The target is an archaeal zinc finger ZPR1-type domain-containing protein.

Target sequence: MRSEMKIECPVCRENSGLFQVTENIPHFGQTLLSSFYCKHCGYRFSDVITTEIKQGAEFKAEVRSAADLNTRVVKSSTAFVEISRPEISVQPGPASIGVITNIEGLLEAMIGPTKSVAFEGGEKIKKLAEIKLKQLMEAKEGKIPFRVKLSDPFGNSALIGKNVKKRFLSKKEIRKLEEKLGF

Starting minibinder: MTAKTAEEAIEKAKAAAREKAGNPDDVKLMGPDLNLFTLPDDDDNDVKFYFVEVFYMKKGESGQSLTAIPEEK

Predicted starting complex, target first:
């Protein structure tokens, strides 16, 4: 089910389109994808929210070949992402964006920030970032095996594929993640 | 440049966007996409940085500024 509605942009106050789609994602459930793009000022946001009541969960994917890079990713604005090689973790901030993508897309999304910190940091930070960048490129090409962990305290995120193991988070784990949201 | 908090990182990212736009008085700055990245090192010195996307509009044109701001310990 799809809809488009006009809303005022929160930045420039001009009307622009909010696009919403509800679909049933196999092995995840009924999902609302919302995206907004203001054609007048360029402001954008998106998020992914399950329309079902879900428990906080952790997903681990084993990536052993290029085919595993196609593992589907449903990442909400509250998703915590870790990869094992290169070792990188990403904690969502107060305005993090949700997306539906795959593991290759997660890696691609880490390349830009890692390049940026190599440019902005001192020599020690640059050297570390350059090592991580080489590993990200190798991982994106399917040349090295690695693991992806995705955790969402509200259950709005998932990894989907036969190479994925899911577990529900404990109440203590959920509380710890909630304390980290928004920094 | 570094930051100790997300709020400081956002303000520094906005300042960098104004400089990129060339005339700070003509720039509207808009809500960021912000995440905290951790790059572990083999030593005990993890690198943490805020990655901030700031949207700006100058004379009817729009753009974005993407800034990584290392966290100050």

All structures and binding effects here come from computation rather than experiment.

## Round 1: L36T

Binder L36, in the second strand, made a backbone hydrogen bond with target Q91 and lay against Q91 and F183. Substituting threonine was predicted to impair binding severely. No reliable binding arrangement emerged. Threonine is shorter, more polar and branched near the backbone, so it probably could not replace leucine's nonpolar packing.

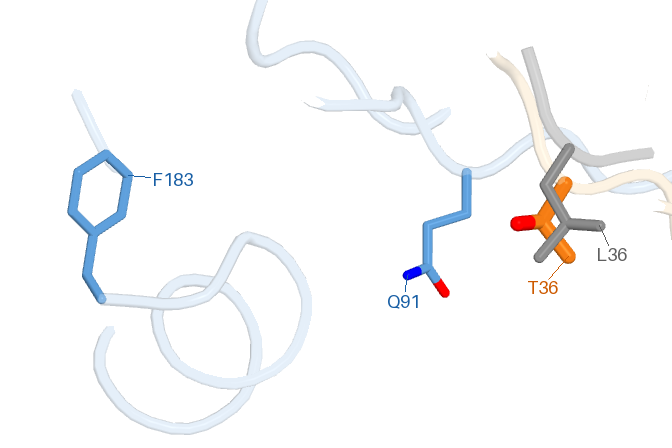
L36T beside target Q91 and F183, with the old side chain gray, the new one orange and target residues blue. These views use one predicted model apiece and draw its polar contacts as dashes; only those that persist from model to model count as bonds in the text.

## Round 2: L36P and L39I

L36 changed together with its strand mate L39, which touched target I88 and K132. The pair was expected to hurt badly. The binder shifted: P36 kept the Q91 bond but lost F183, I39 exchanged I88 for target L128, and binder L34 lost its backbone bond to target G93. Proline lacks an amide hydrogen and suits strands poorly, though either substitution could have contributed.

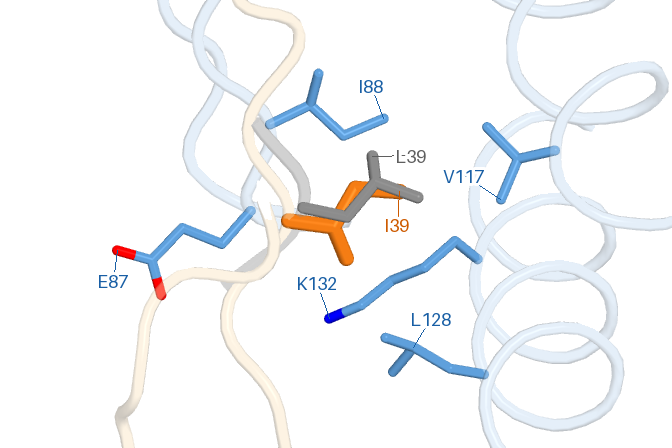
L39I with target E87, I88, V117, L128 and K132.

## Round 3: M1I and L36M

Binder M1 had no lasting target contact, while L36 rested on target Q91 and F183. These substitutions were predicted to impair binding. I1 also stayed clear, and M36 retained the backbone bond and F183 but stopped packing against Q91. Methionine may fit less snugly, although its effect was not isolated.

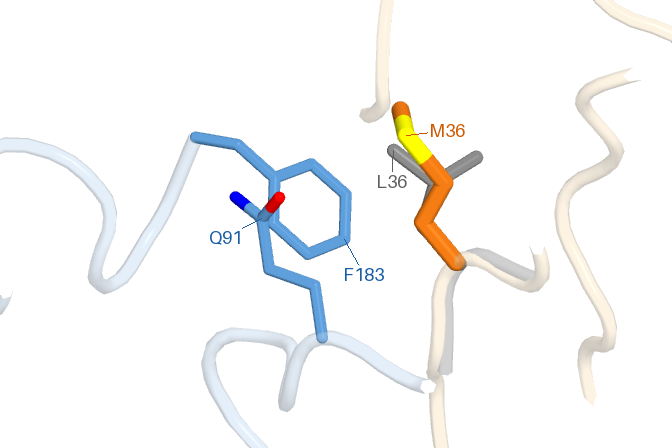
L36M with target Q91 and F183.

## Round 4: L36I and F51L

Alongside L36, this round changed F51, a third-strand residue lying against P113 and S116 in a target helix. The combination was expected to hurt. The binder moved, I36 only grazed target S89, and L51 reached P113 alone. Both replacements were nonpolar, suggesting that shape mattered as well as hydrophobicity.

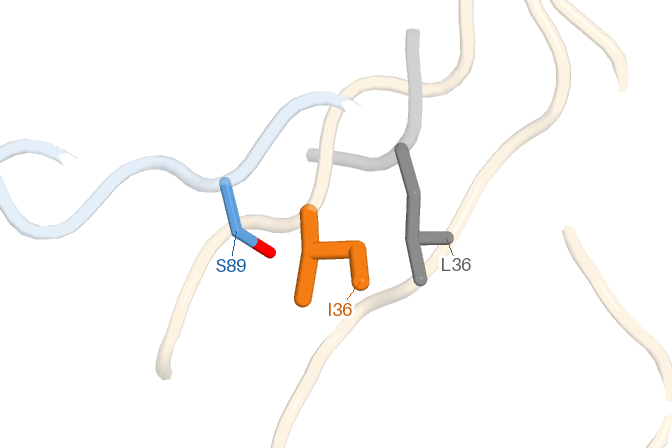
L36I near target S89, with the old binder overlaid on the new pose.

## Round 5: T38E and L39R

Binder T38 shared a backbone hydrogen bond with target S89, and L39 touched target I88 and K132. A large impairment of binding was predicted. The variant had no dependable docked position. Arginine plausibly brought charge into a nonpolar site near a lysine, but the glutamate may also have mattered.

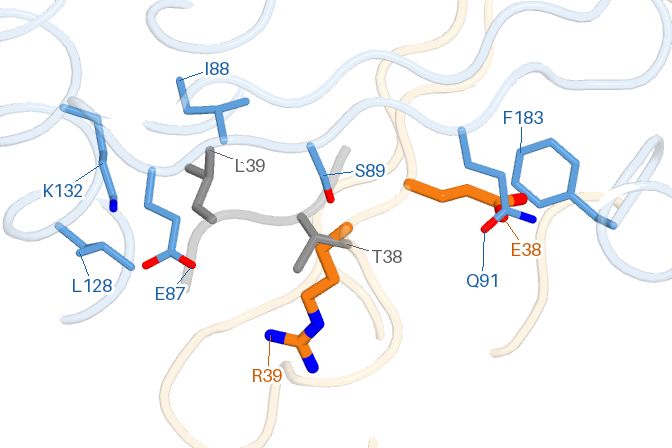
L39R and T38E overlaid on the earlier pose, near target E87, I88, S89, Q91, L128, K132 and F183.

## Round 6: Y50A and F51Y

In the binder's third strand, Y50 contacted target F183, and F51 contacted target P113 and S116. Changing both was expected to hurt greatly. No convincing complex formed. Removing one aromatic ring and adding a hydroxyl to the other could each have disturbed packing.

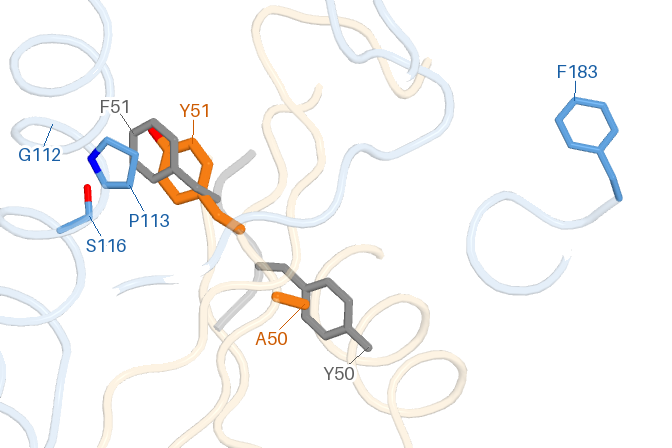
F51Y and Y50A with target G112, P113, S116 and F183.

## Round 7: V47A and Y50F

Third-strand V47 nestled against the target's helical I125 and L128, while Y50 met target F183. This pair was predicted to impair binding. A47 made no sustained contact, and F50 only brushed F183. Alanine was probably too short to reach the helix, though the missing hydroxyl could share responsibility.

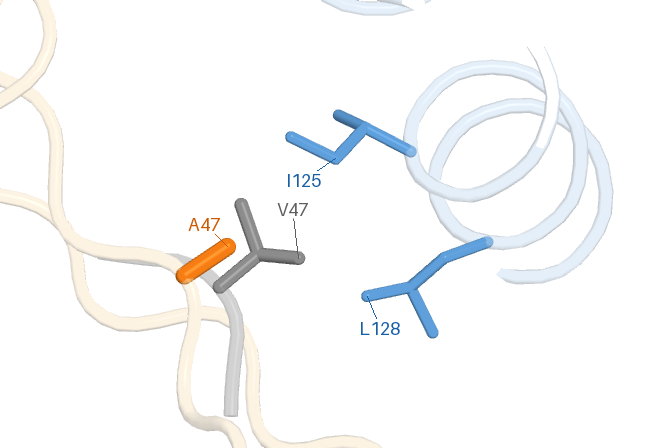
V47A with target I125 and L128.

## Round 8: F37V

From the second strand, F37 spanned the target's strand residue V90 and helix residues M110 and P113. Valine here was expected to hurt. It kept only V90, and binder A68 lost its backbone hydrogen bond to target S116. The large ring apparently bridged two surfaces that valine could not reach together.

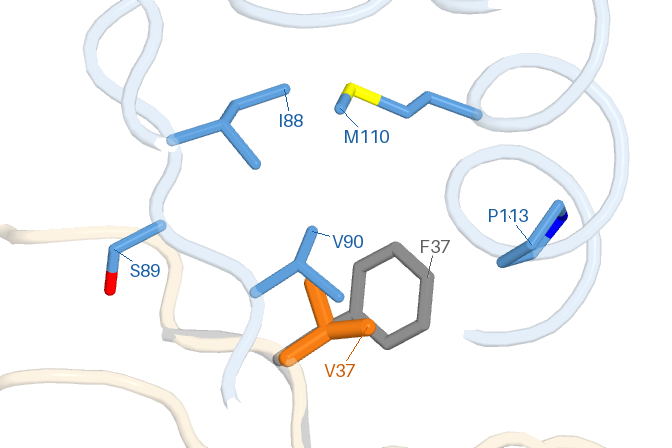
F37V with target I88, S89, V90, M110 and P113.

## Round 9: P40Y

Binder P40, in the loop after the second strand, touched target E87 and hydrogen-bonded through its backbone to target K132. Tyrosine was predicted to improve binding, making this the best design so far. Y40 kept those contacts, added a backbone bond with E87, lay across target I88 and S89, and hydrogen-bonded to S89. Replacing proline freed an amide hydrogen, probably extending the strand pairing while the ring covered more surface.

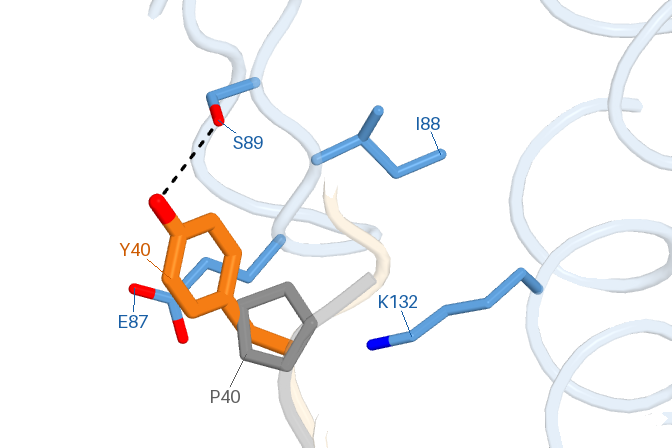
P40Y with target E87, I88, S89 and K132.

## Round 10: G31S and Y40I

Binder loop residue G31 scarcely touched target Y43, while the new Y40 engaged target E87, I88, S89 and K132. Together the substitutions were expected to help, and both were carried forward. S31 merely grazed target A95, and I40 kept its backbone bonds but lost I88 and S89. Elsewhere, binder K28 met target V11, binder P32 met Y43, and binder L34 gained a backbone bond with A95. Serine may have reshaped its loop favorably, but neither substitution was tested alone.

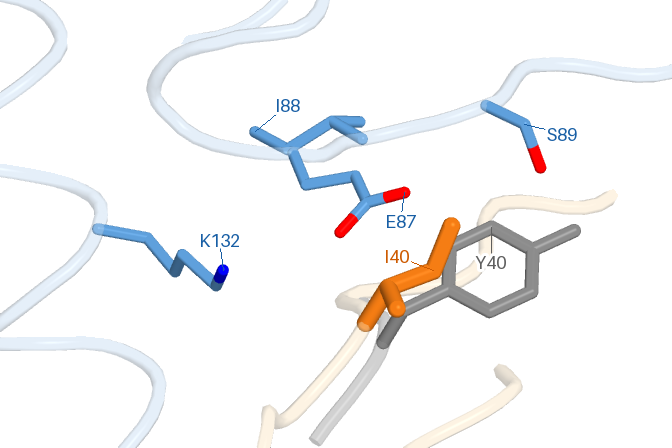
Y40I with target E87, I88, S89 and K132.

## Round 11: L34M and I40Y

Second-strand L34 made backbone bonds with target G93 and A95, while I40 engaged target E87 and K132. The prediction was improved binding, so this became the best design so far. M34 kept both bonds and added packing against target P94 and F183. Y40 recovered its I88 and S89 contacts, and binder L36 regained F183, lost in the previous round. Methionine's reach and the restored ring could both have contributed.

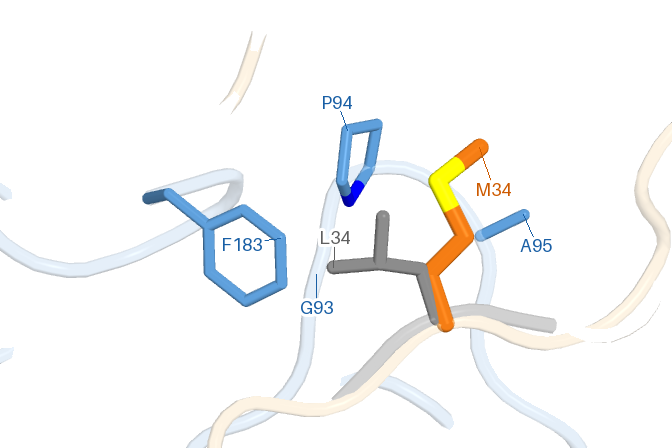
L34M with target G93, P94, A95 and F183.

## Round 12: D33V

Binder D33, in the second strand, touched target I97 and hydrogen-bonded to its backbone. The substitution was expected to hurt. V33 still touched I97 but lost the bond, and the contacts of binder K28 with target V11 and binder P32 with target Y43 disappeared. Aspartate's carboxylate had probably anchored this region in a way valine could not.

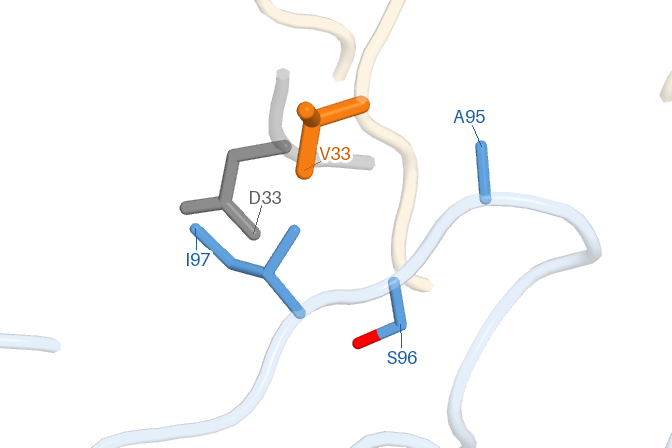
D33V with target A95, S96 and I97.

## Round 13: L39K

Binder L39 now sat among target I88, L128, A129 and K132. Lysine was predicted to impair binding drastically. The binder found no credible placement. This single substitution supported the suspicion from round 5 that positive charge fits poorly in a largely nonpolar site bordered by K132.

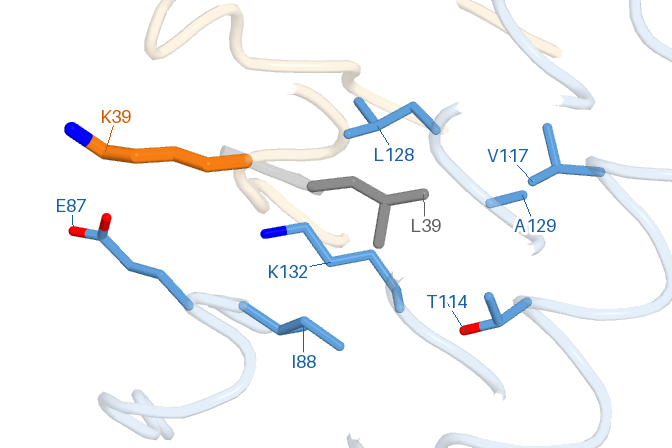
L39K overlaid on the earlier pose, near target E87, I88, T114, V117, L128, A129 and K132.

## Round 14: M34L and F37Y

Binder M34 lay against target P94 and F183, and F37 against target V90, M110 and P113. The two changes were expected to hurt. L34 kept its backbone bonds and F183 but lost P94, while Y37 retained all three partners. The lost packing or a hydroxyl in nonpolar surroundings might explain the result, but the two could not be separated.

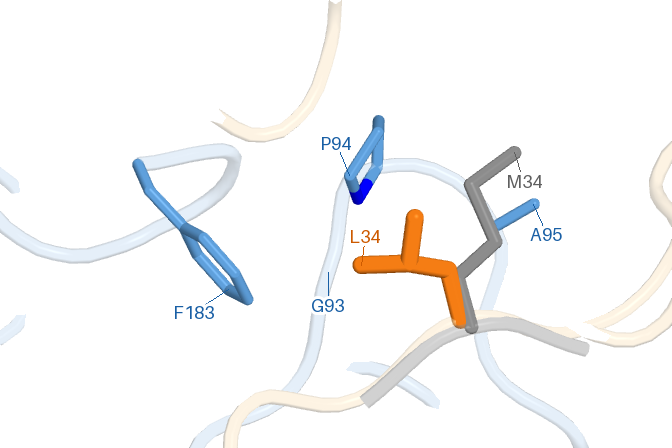
M34L with target G93, P94, A95 and F183.

## Round 15: L39M

Binder L39, still packed against target I88, L128, A129 and K132, became methionine. Impaired binding was predicted, though less severely than with lysine. M39 kept the last three partners but traded I88 for target V117. Leucine's compact branch probably fitted better between the target's strand and helix.

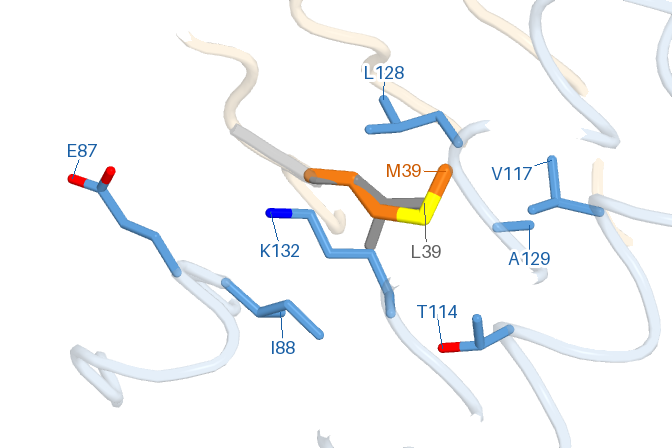
L39M with target E87, I88, T114, V117, L128, A129 and K132.

## The final design

The best design overall came from round 11. It carried G31S, L34M and P40Y, and was predicted to bind far better than the start, with a confidently modelled interface.

Final sequence: MTAKTAEEAIEKAKAAAREKAGNPDDVKLMSPDMNLFTLYDDDDNDVKFYFVEVFYMKKGESGQSLTAIPEEK

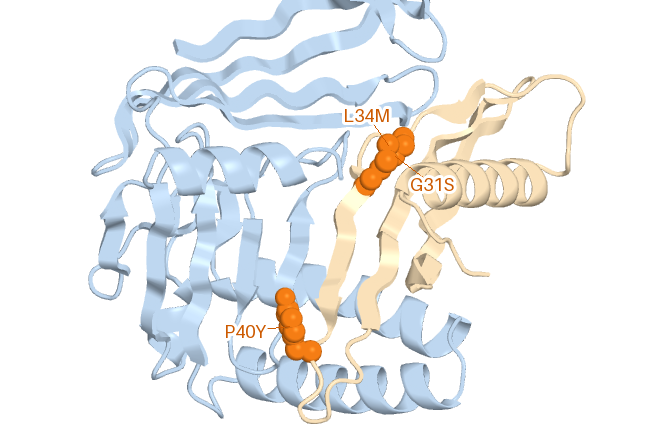
The whole final complex, with the target pale blue, the binder pale orange and side chains differing from the start as orange spheres.

## What this target wants

The predictions favor a binder strand whose backbone pairs with the target at E87, S89, Q91, G93 and A95. Along it, they favor leucine at binder position 36 against target Q91 and F183, phenylalanine at 37 across target V90, M110 and P113, and leucine at 39 between target I88 and the neighboring helix.

At the strand's ends, they favor aspartate at 33 to bond with target I97, and a residue with a free backbone amide at 40, where tyrosine also covers target I88 and S89. Binder S31 and M34 are worth retaining, as are V47, Y50 and F51, although all were tested only in combination.

The changes to avoid, on these predictions, are positive charge at 39, a small side chain at 37, proline at 36 or 40, and loss of the hydrogen bond at 33. Even similar nonpolar replacements for the two leucines deserve caution, since no variant containing one was expected to help.